A surface rich in alanine and glycine gives a binder little to grip, so much of the contact has to come from fitting closely against helix backbone and small nonpolar groups. That is the problem posed by this site on a bacterial carboxymuconolactone decarboxylase-like domain-containing protein, where small residues lie among cysteines, aromatic rings and basic side chains. Every structure and binding outcome here comes from computation, not measurement.

Target sequence: MNERNKKLIAIGASVGANCHPCLEFHVGRALEMGIDREEIEAAVEVGKAVRRGAAGSMDKLALNLVRDRLGASSCSAGACSGAGCCS

Starting minibinder, 93 residues: SSLLSEEEEEEIEEAILRLLIIAAKNPEFAPLAKKIMYGYATLPEDSPELRADRRRAYEELKAAVEATKNSDSPVVKSARENMEIMIKILAAQ

The predicted pose of the binder on its target:
Amino acid sequence: MNERNKKLIAIGASVGANCHPCLEFHVGRALEMGIDREEIEAAVEVGKAVRRGAAGSMDKLALNLVRDRLGASSCSAGACSGAGCCS
Amino acid sequence: SSLLSEEEEEEIEEAILRLLIIAAKNPEFAPLAKKIMYGYATLPEDSPELRADRRRAYEELKAAVEATKNSDSPVVKSARENMEIMIKILAAQ
């Protein structure tokens, strides 16, 4: 199978598992392969979907981090106020 | 160490995709999906940083398989099958 897809799945799995060393490792490998930042960020969103099913407060934090780029595209109003990591 | 075949890698990729769908629909499954993804995220053993997390993922998967042994939930049964696959991969490492 495509090596790029395998790295992106590993990134998503790292985020879904909340494993910081895993994420740092796989993002580093993806960058060495020339995978661009936008694809890496898309893989991160996949992992966040799993965590949304597990933790609402973690979902709000992740949405604030990612949505700073996208501007609350699909979020309910509560996510904008709950983040300690954005502001 | 043994090389994973392309077929085994495709099985893992499909399992991760199914876990994402199932976790989105079934909050009780999300903790199990996390353990499977944790195992997958630790597969490269050429980093000392991942060694401890790989060991933890392996132990968590084994404990989760045992803890869910008697569940009649179809979602949990599917997760258990995927956890067993991940355990075998981690043990072969």

The binder meets the target with three helices, the second supplying much of the contact. Each candidate is made from the parent sequence, meaning the best design so far, and is compared with it.

The first candidate is A41V. In the binder's second helix, A41 rests against target A13, S14 and C22, and its backbone hydrogen-bonds to H26. Predicted binding is essentially unchanged, and alanine stays. Valine keeps those contacts and adds packing on target A10 and H26, while binder Y40 loses target I9, so gain and loss may cancel.

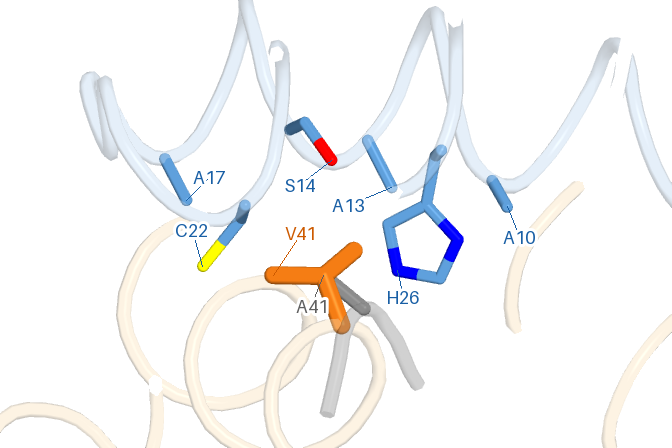
A41V beside target A10, A13, S14, A17, C22 and H26, with the old side chain gray, the new one orange and target residues blue. Here and below, any dashes link polar atoms that lie close in one sampled model; a bond that most other predictions lack is treated as absent in the text.

E13I+K34E changes a first-helix glutamate lying against target M1, K6 and I9, and a second-helix lysine lying against A17. The candidate ranks worse and is dropped. It has no dependable modelled pose. Losing an acid near target K6 could hurt, as could reversing the charge at binder position 34, but the effects cannot be separated.

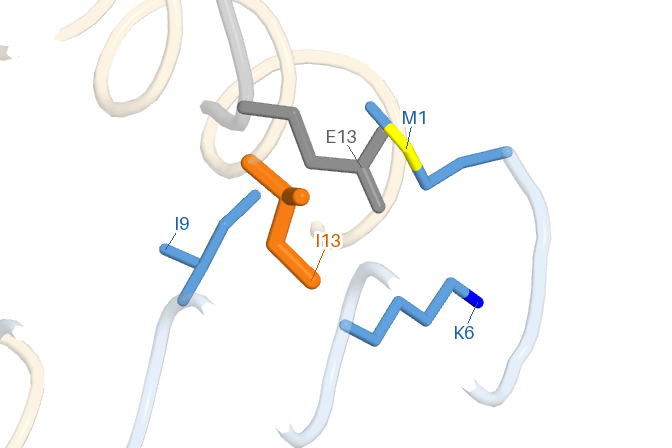
E13I with target M1, K6 and I9.

In E9G+E49K, the first-helix E9 being replaced forms a salt bridge with target K6, while third-helix E49 only grazes target P21. Predicted binding is weaker, so both glutamates stay. The binder cannot be placed reliably. Glycine cannot make the salt bridge and tends to loosen helices, which is a plausible cost, though the new lysine may contribute.

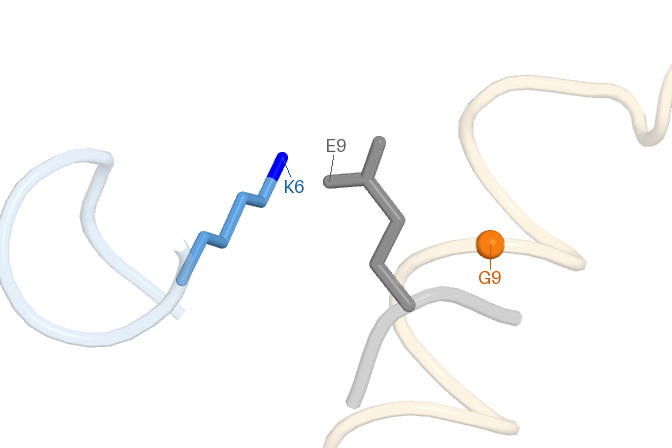
E9G with target K6.

I12L+K34E pairs a swap at first-helix I12, which has no consistent target contact, with charge reversal at the lysine next to target A17. This candidate is predicted to bind more weakly and is set aside. Its pose is uncertain. Both candidates containing K34E lose ground, which suggests an acid is unwelcome there, perhaps because target R51 is close, although neither tests it alone.

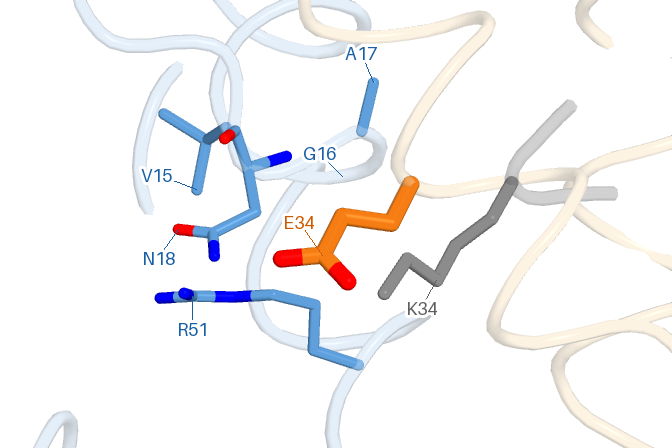
K34E laid onto the parent's pose, with target V15, G16, A17, N18 and R51.

T42V alters a second-helix threonine that just brushes target C22. The modelled interaction gets stronger, and this becomes the parent sequence. Valine touches C22 just as lightly, so the contacts do not explain the gain. Trading a hydroxyl for a methyl group may suit the local packing or the binder's own helix.

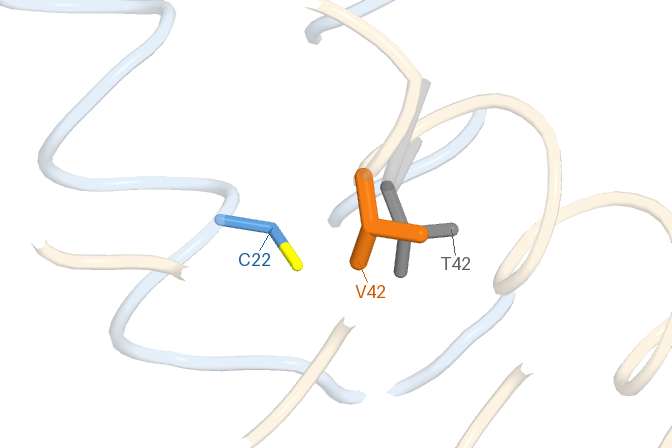
T42V with target C22.

D53M replaces a third-helix aspartate that sits against target C19. It ranks worse, and the parent sequence keeps aspartate. Methionine reaches target P21 as well as C19, so wider contact does not bring a better result here. The aspartate may have a polar role that packing alone does not reveal.

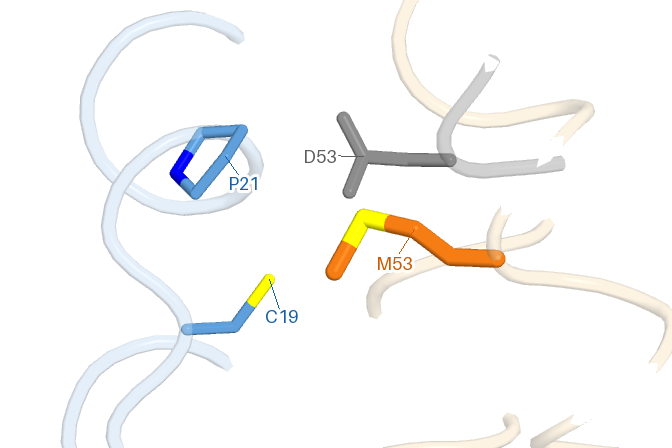
D53M with target C19 and P21.

E13Q+A41F changes the glutamate lying along target K6 and I9, and the alanine facing A13, S14, C22 and H26. Predicted binding is far weaker, and neither swap is kept. No trustworthy pose emerges. A phenyl ring is probably too large for a space that accepts alanine or valine, although the lost charge at binder position 13 may add to the damage.

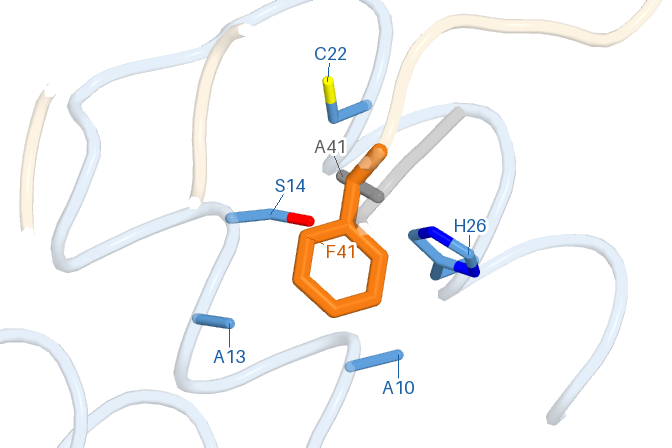
A41F with target A10, A13, S14, C22 and H26.

A24E+K34Q acts on residues in only light contact in the current parent: first-helix A24 with target G53 and A54, and K34 with target G16, A17 and R51. The candidate is predicted to bind more tightly, and both swaps carry forward. E24 has no lasting target contact, whereas Q34 hydrogen-bonds to the backbone of target G16. Glycine leaves its backbone accessible, and a neutral amide can use that without placing a charge near R51. This is a likely source of the gain, though it is not isolated.

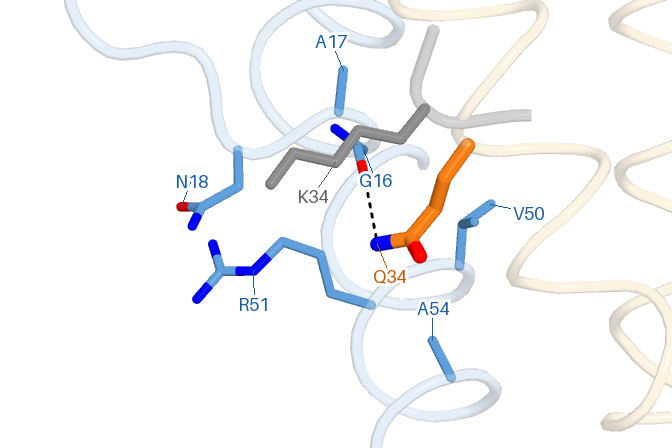
K34Q with target G16, A17, N18, V50, R51 and A54.

Q34S+A41I exchanges the glutamine bonded to target G16 and the alanine that meets A13, C22 and H26. The modelled interaction gets much weaker, leaving the parent sequence as it is. With no reliable pose, the reasons are conjecture: serine may be too short to reach G16, and isoleucine, one carbon larger than the tolerated valine, may overfill the space.

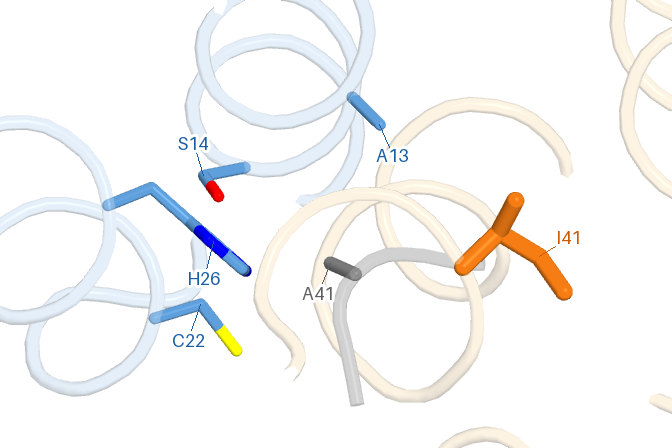
A41I laid onto the parent's pose, with target A13, S14, C22 and H26.

L20M concerns a first-helix leucine nestled against target V46 and V50. Predicted binding is stronger, and methionine joins the parent sequence. It keeps both valines and also reaches target G12, perhaps because a flexible, unbranched chain follows this surface more easily. Elsewhere, binder E49 takes over from E45 on target F25, while binder E9 and E13 lose packing on target K6 and M1, respectively.

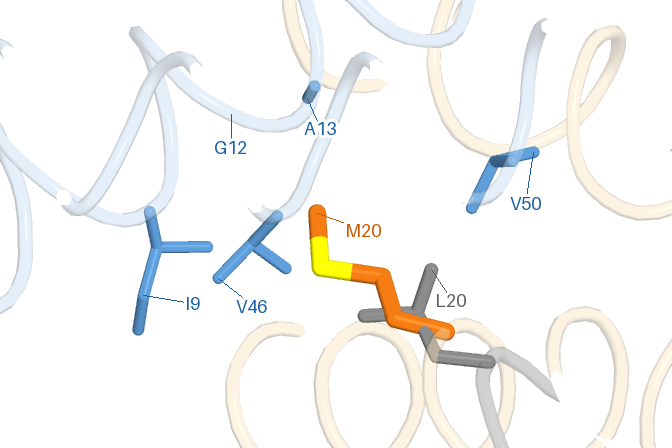
L20M with target I9, G12, A13, V46 and V50.

D53M now comes up in the updated parent, where the aspartate still lies against target C19. The candidate ranks worse and is not retained. Methionine keeps C19, but binder E49 loses target F25 and binder L50 loses target P21. The longer side chain may unsettle how the third helix sits.

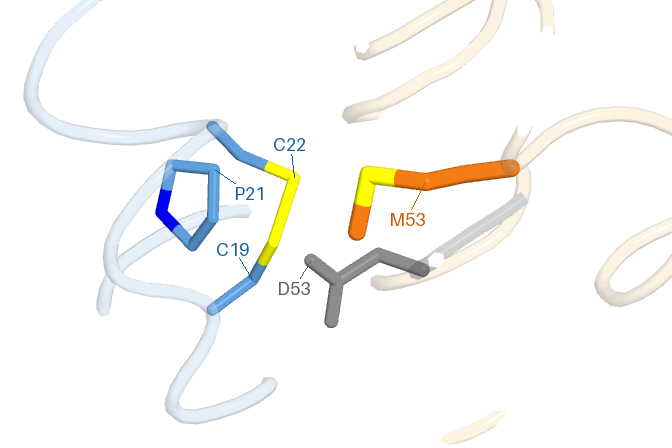
D53M with target C19, P21 and C22.

M20Y+A41Y puts tyrosine in place of both the methionine on target G12, V46 and V50 and the alanine at A13, C22 and H26. It is predicted to bind far more weakly and is discarded. Its placement on the target is unresolved. Crowding at binder position 41 would fit the phenylalanine and isoleucine candidates, but a rigid ring at position 20 could also interfere.

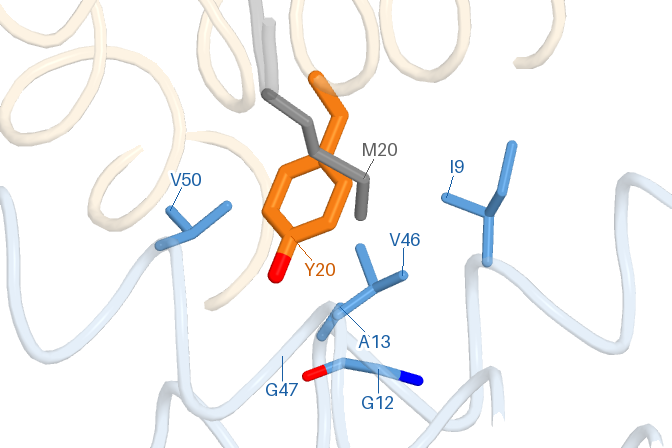
M20Y with target I9, G12, A13, V46, G47 and V50.

Y38F+P44V lies in the second helix, where Y38 covers target A17 and C19, and P44 meets F25 and H26. The pair ranks better and becomes the parent sequence. F38 holds the same contacts without a hydroxyl, and V44 only skims target A10 and H26. The neighbouring binder loop residue E45 now lies against target F25 and H26 and forms a salt bridge with K7. Meanwhile, binder E13, L17 and M20 lose target K6, I9 and G12, respectively. Removing proline may let the loop settle, and phenylalanine may better suit a nonpolar patch; either could account for the gain.

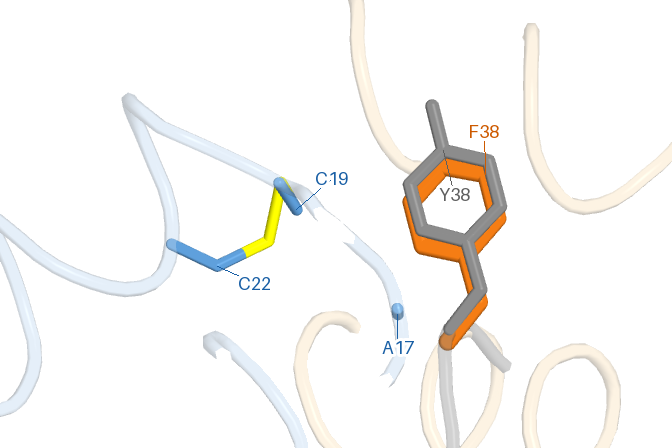
Y38F with target A17, C19 and C22.

P27D+D53M changes a second-helix proline in glancing contact with target G53 and S57, and the aspartate now resting on C19 and P21. The modelled interaction gets stronger, so both swaps are adopted. D27 settles against target G53 and S57 and forms a salt bridge with K60, while M53 keeps C19 and P21. Binder E13 regains target K6, Q34 gains target A54, and L50 loses target P21. Since D53M alone ranks worse in earlier parents, the new salt bridge is the likelier explanation, but P27D is not tested by itself.

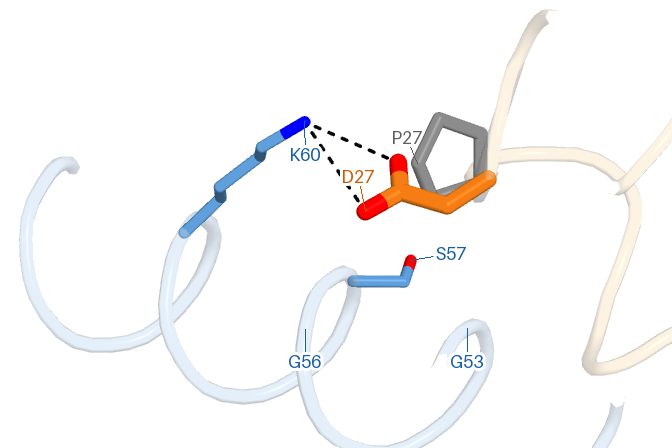
P27D with target G53, G56, S57 and K60.

D27P+A41G swaps the aspartate engaging target G53, S57 and K60, along with the alanine at A13, C22 and H26. Predicted binding is weaker, and the parent sequence stands. Proline retains only G53, with no salt bridge. Glycine preserves the backbone hydrogen bond to H26 but loses the packing on A13 and C22. Both losses plausibly matter, in unknown proportion.

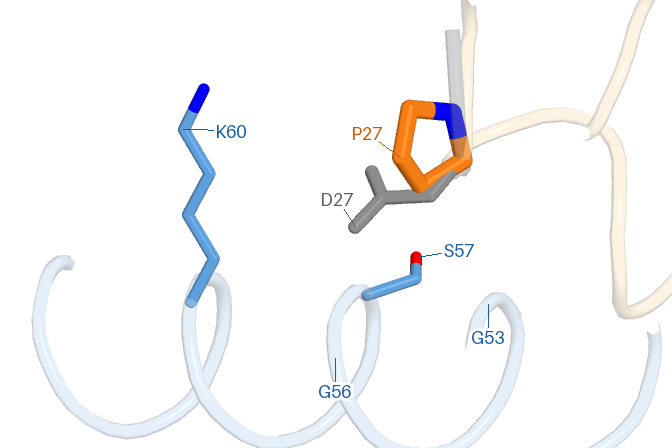
D27P with target G53, G56, S57 and K60.

Y40M+M53W replaces a second-helix tyrosine lying over target I9 and A10, and the methionine on C19 and P21. This candidate ranks far worse and is left behind. M40 touches target I9 and A13, and W53 keeps C19 and P21. Binder E13 loses target M1 and K6, while binder E9 picks up M1. The tyrosine ring may help seat this part of the interface, or tryptophan may be too bulky for its position.

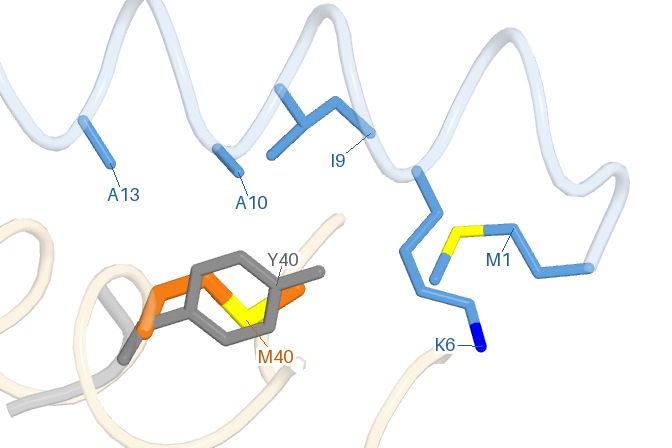
Y40M with target M1, K6, I9, A10 and A13.

The best design overall is the parent sequence reached with P27D+D53M. Relative to the start, it carries L20M+A24E+P27D+K34Q+Y38F+T42V+P44V+D53M. It ranks far better than the starting binder, and its interface is predicted with confidence.

Final sequence: SSLLSEEEEEEIEEAILRLMIIAEKNDEFAPLAQKIMFGYAVLVEDSPELRAMRRRAYEELKAAVEATKNSDSPVVKSARENMEIMIKILAAQ

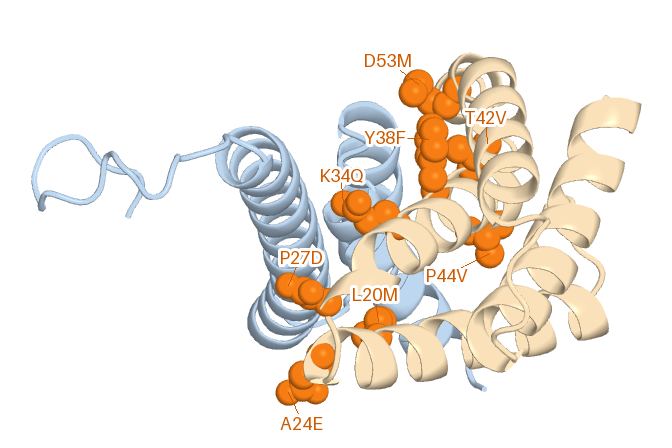
The whole final complex, with the target pale blue, the binder pale orange and side chains that differ from the start as orange spheres.

The predictions favor a close, mostly nonpolar fit along the binder's second helix: M37 on target A13, G16 and V50, F38 on A17 and C19, and Y40 on I9 and A10. Binder position 41 is best kept small, with its backbone bonded to target H26. Alanine and valine fare about equally, whereas every candidate with something larger ranks far worse and the one with glycine ranks worse, always alongside another swap. Single swaps support methionine at binder position 20, against target V46 and V50, and valine at position 42. Binder L50 extends the nonpolar contact over target C22 and F25.

Around this core, the predictions favor polar groups with specific partners: a neutral amide at binder position 34 for the backbone of target G16, and acids at positions 9, 27 and 45 for target K6, K60 and K7, respectively, with binder E13 also kept beside K6. These preferences rest on paired swaps and modelled contacts, so they are less certain. The same kind of evidence argues against an acid at position 34, removing the acids that face target lysines, giving up the ring at position 40, and putting large rings at positions 20 or 53. Methionine at position 53 is present in the best design but shows no predicted benefit on its own.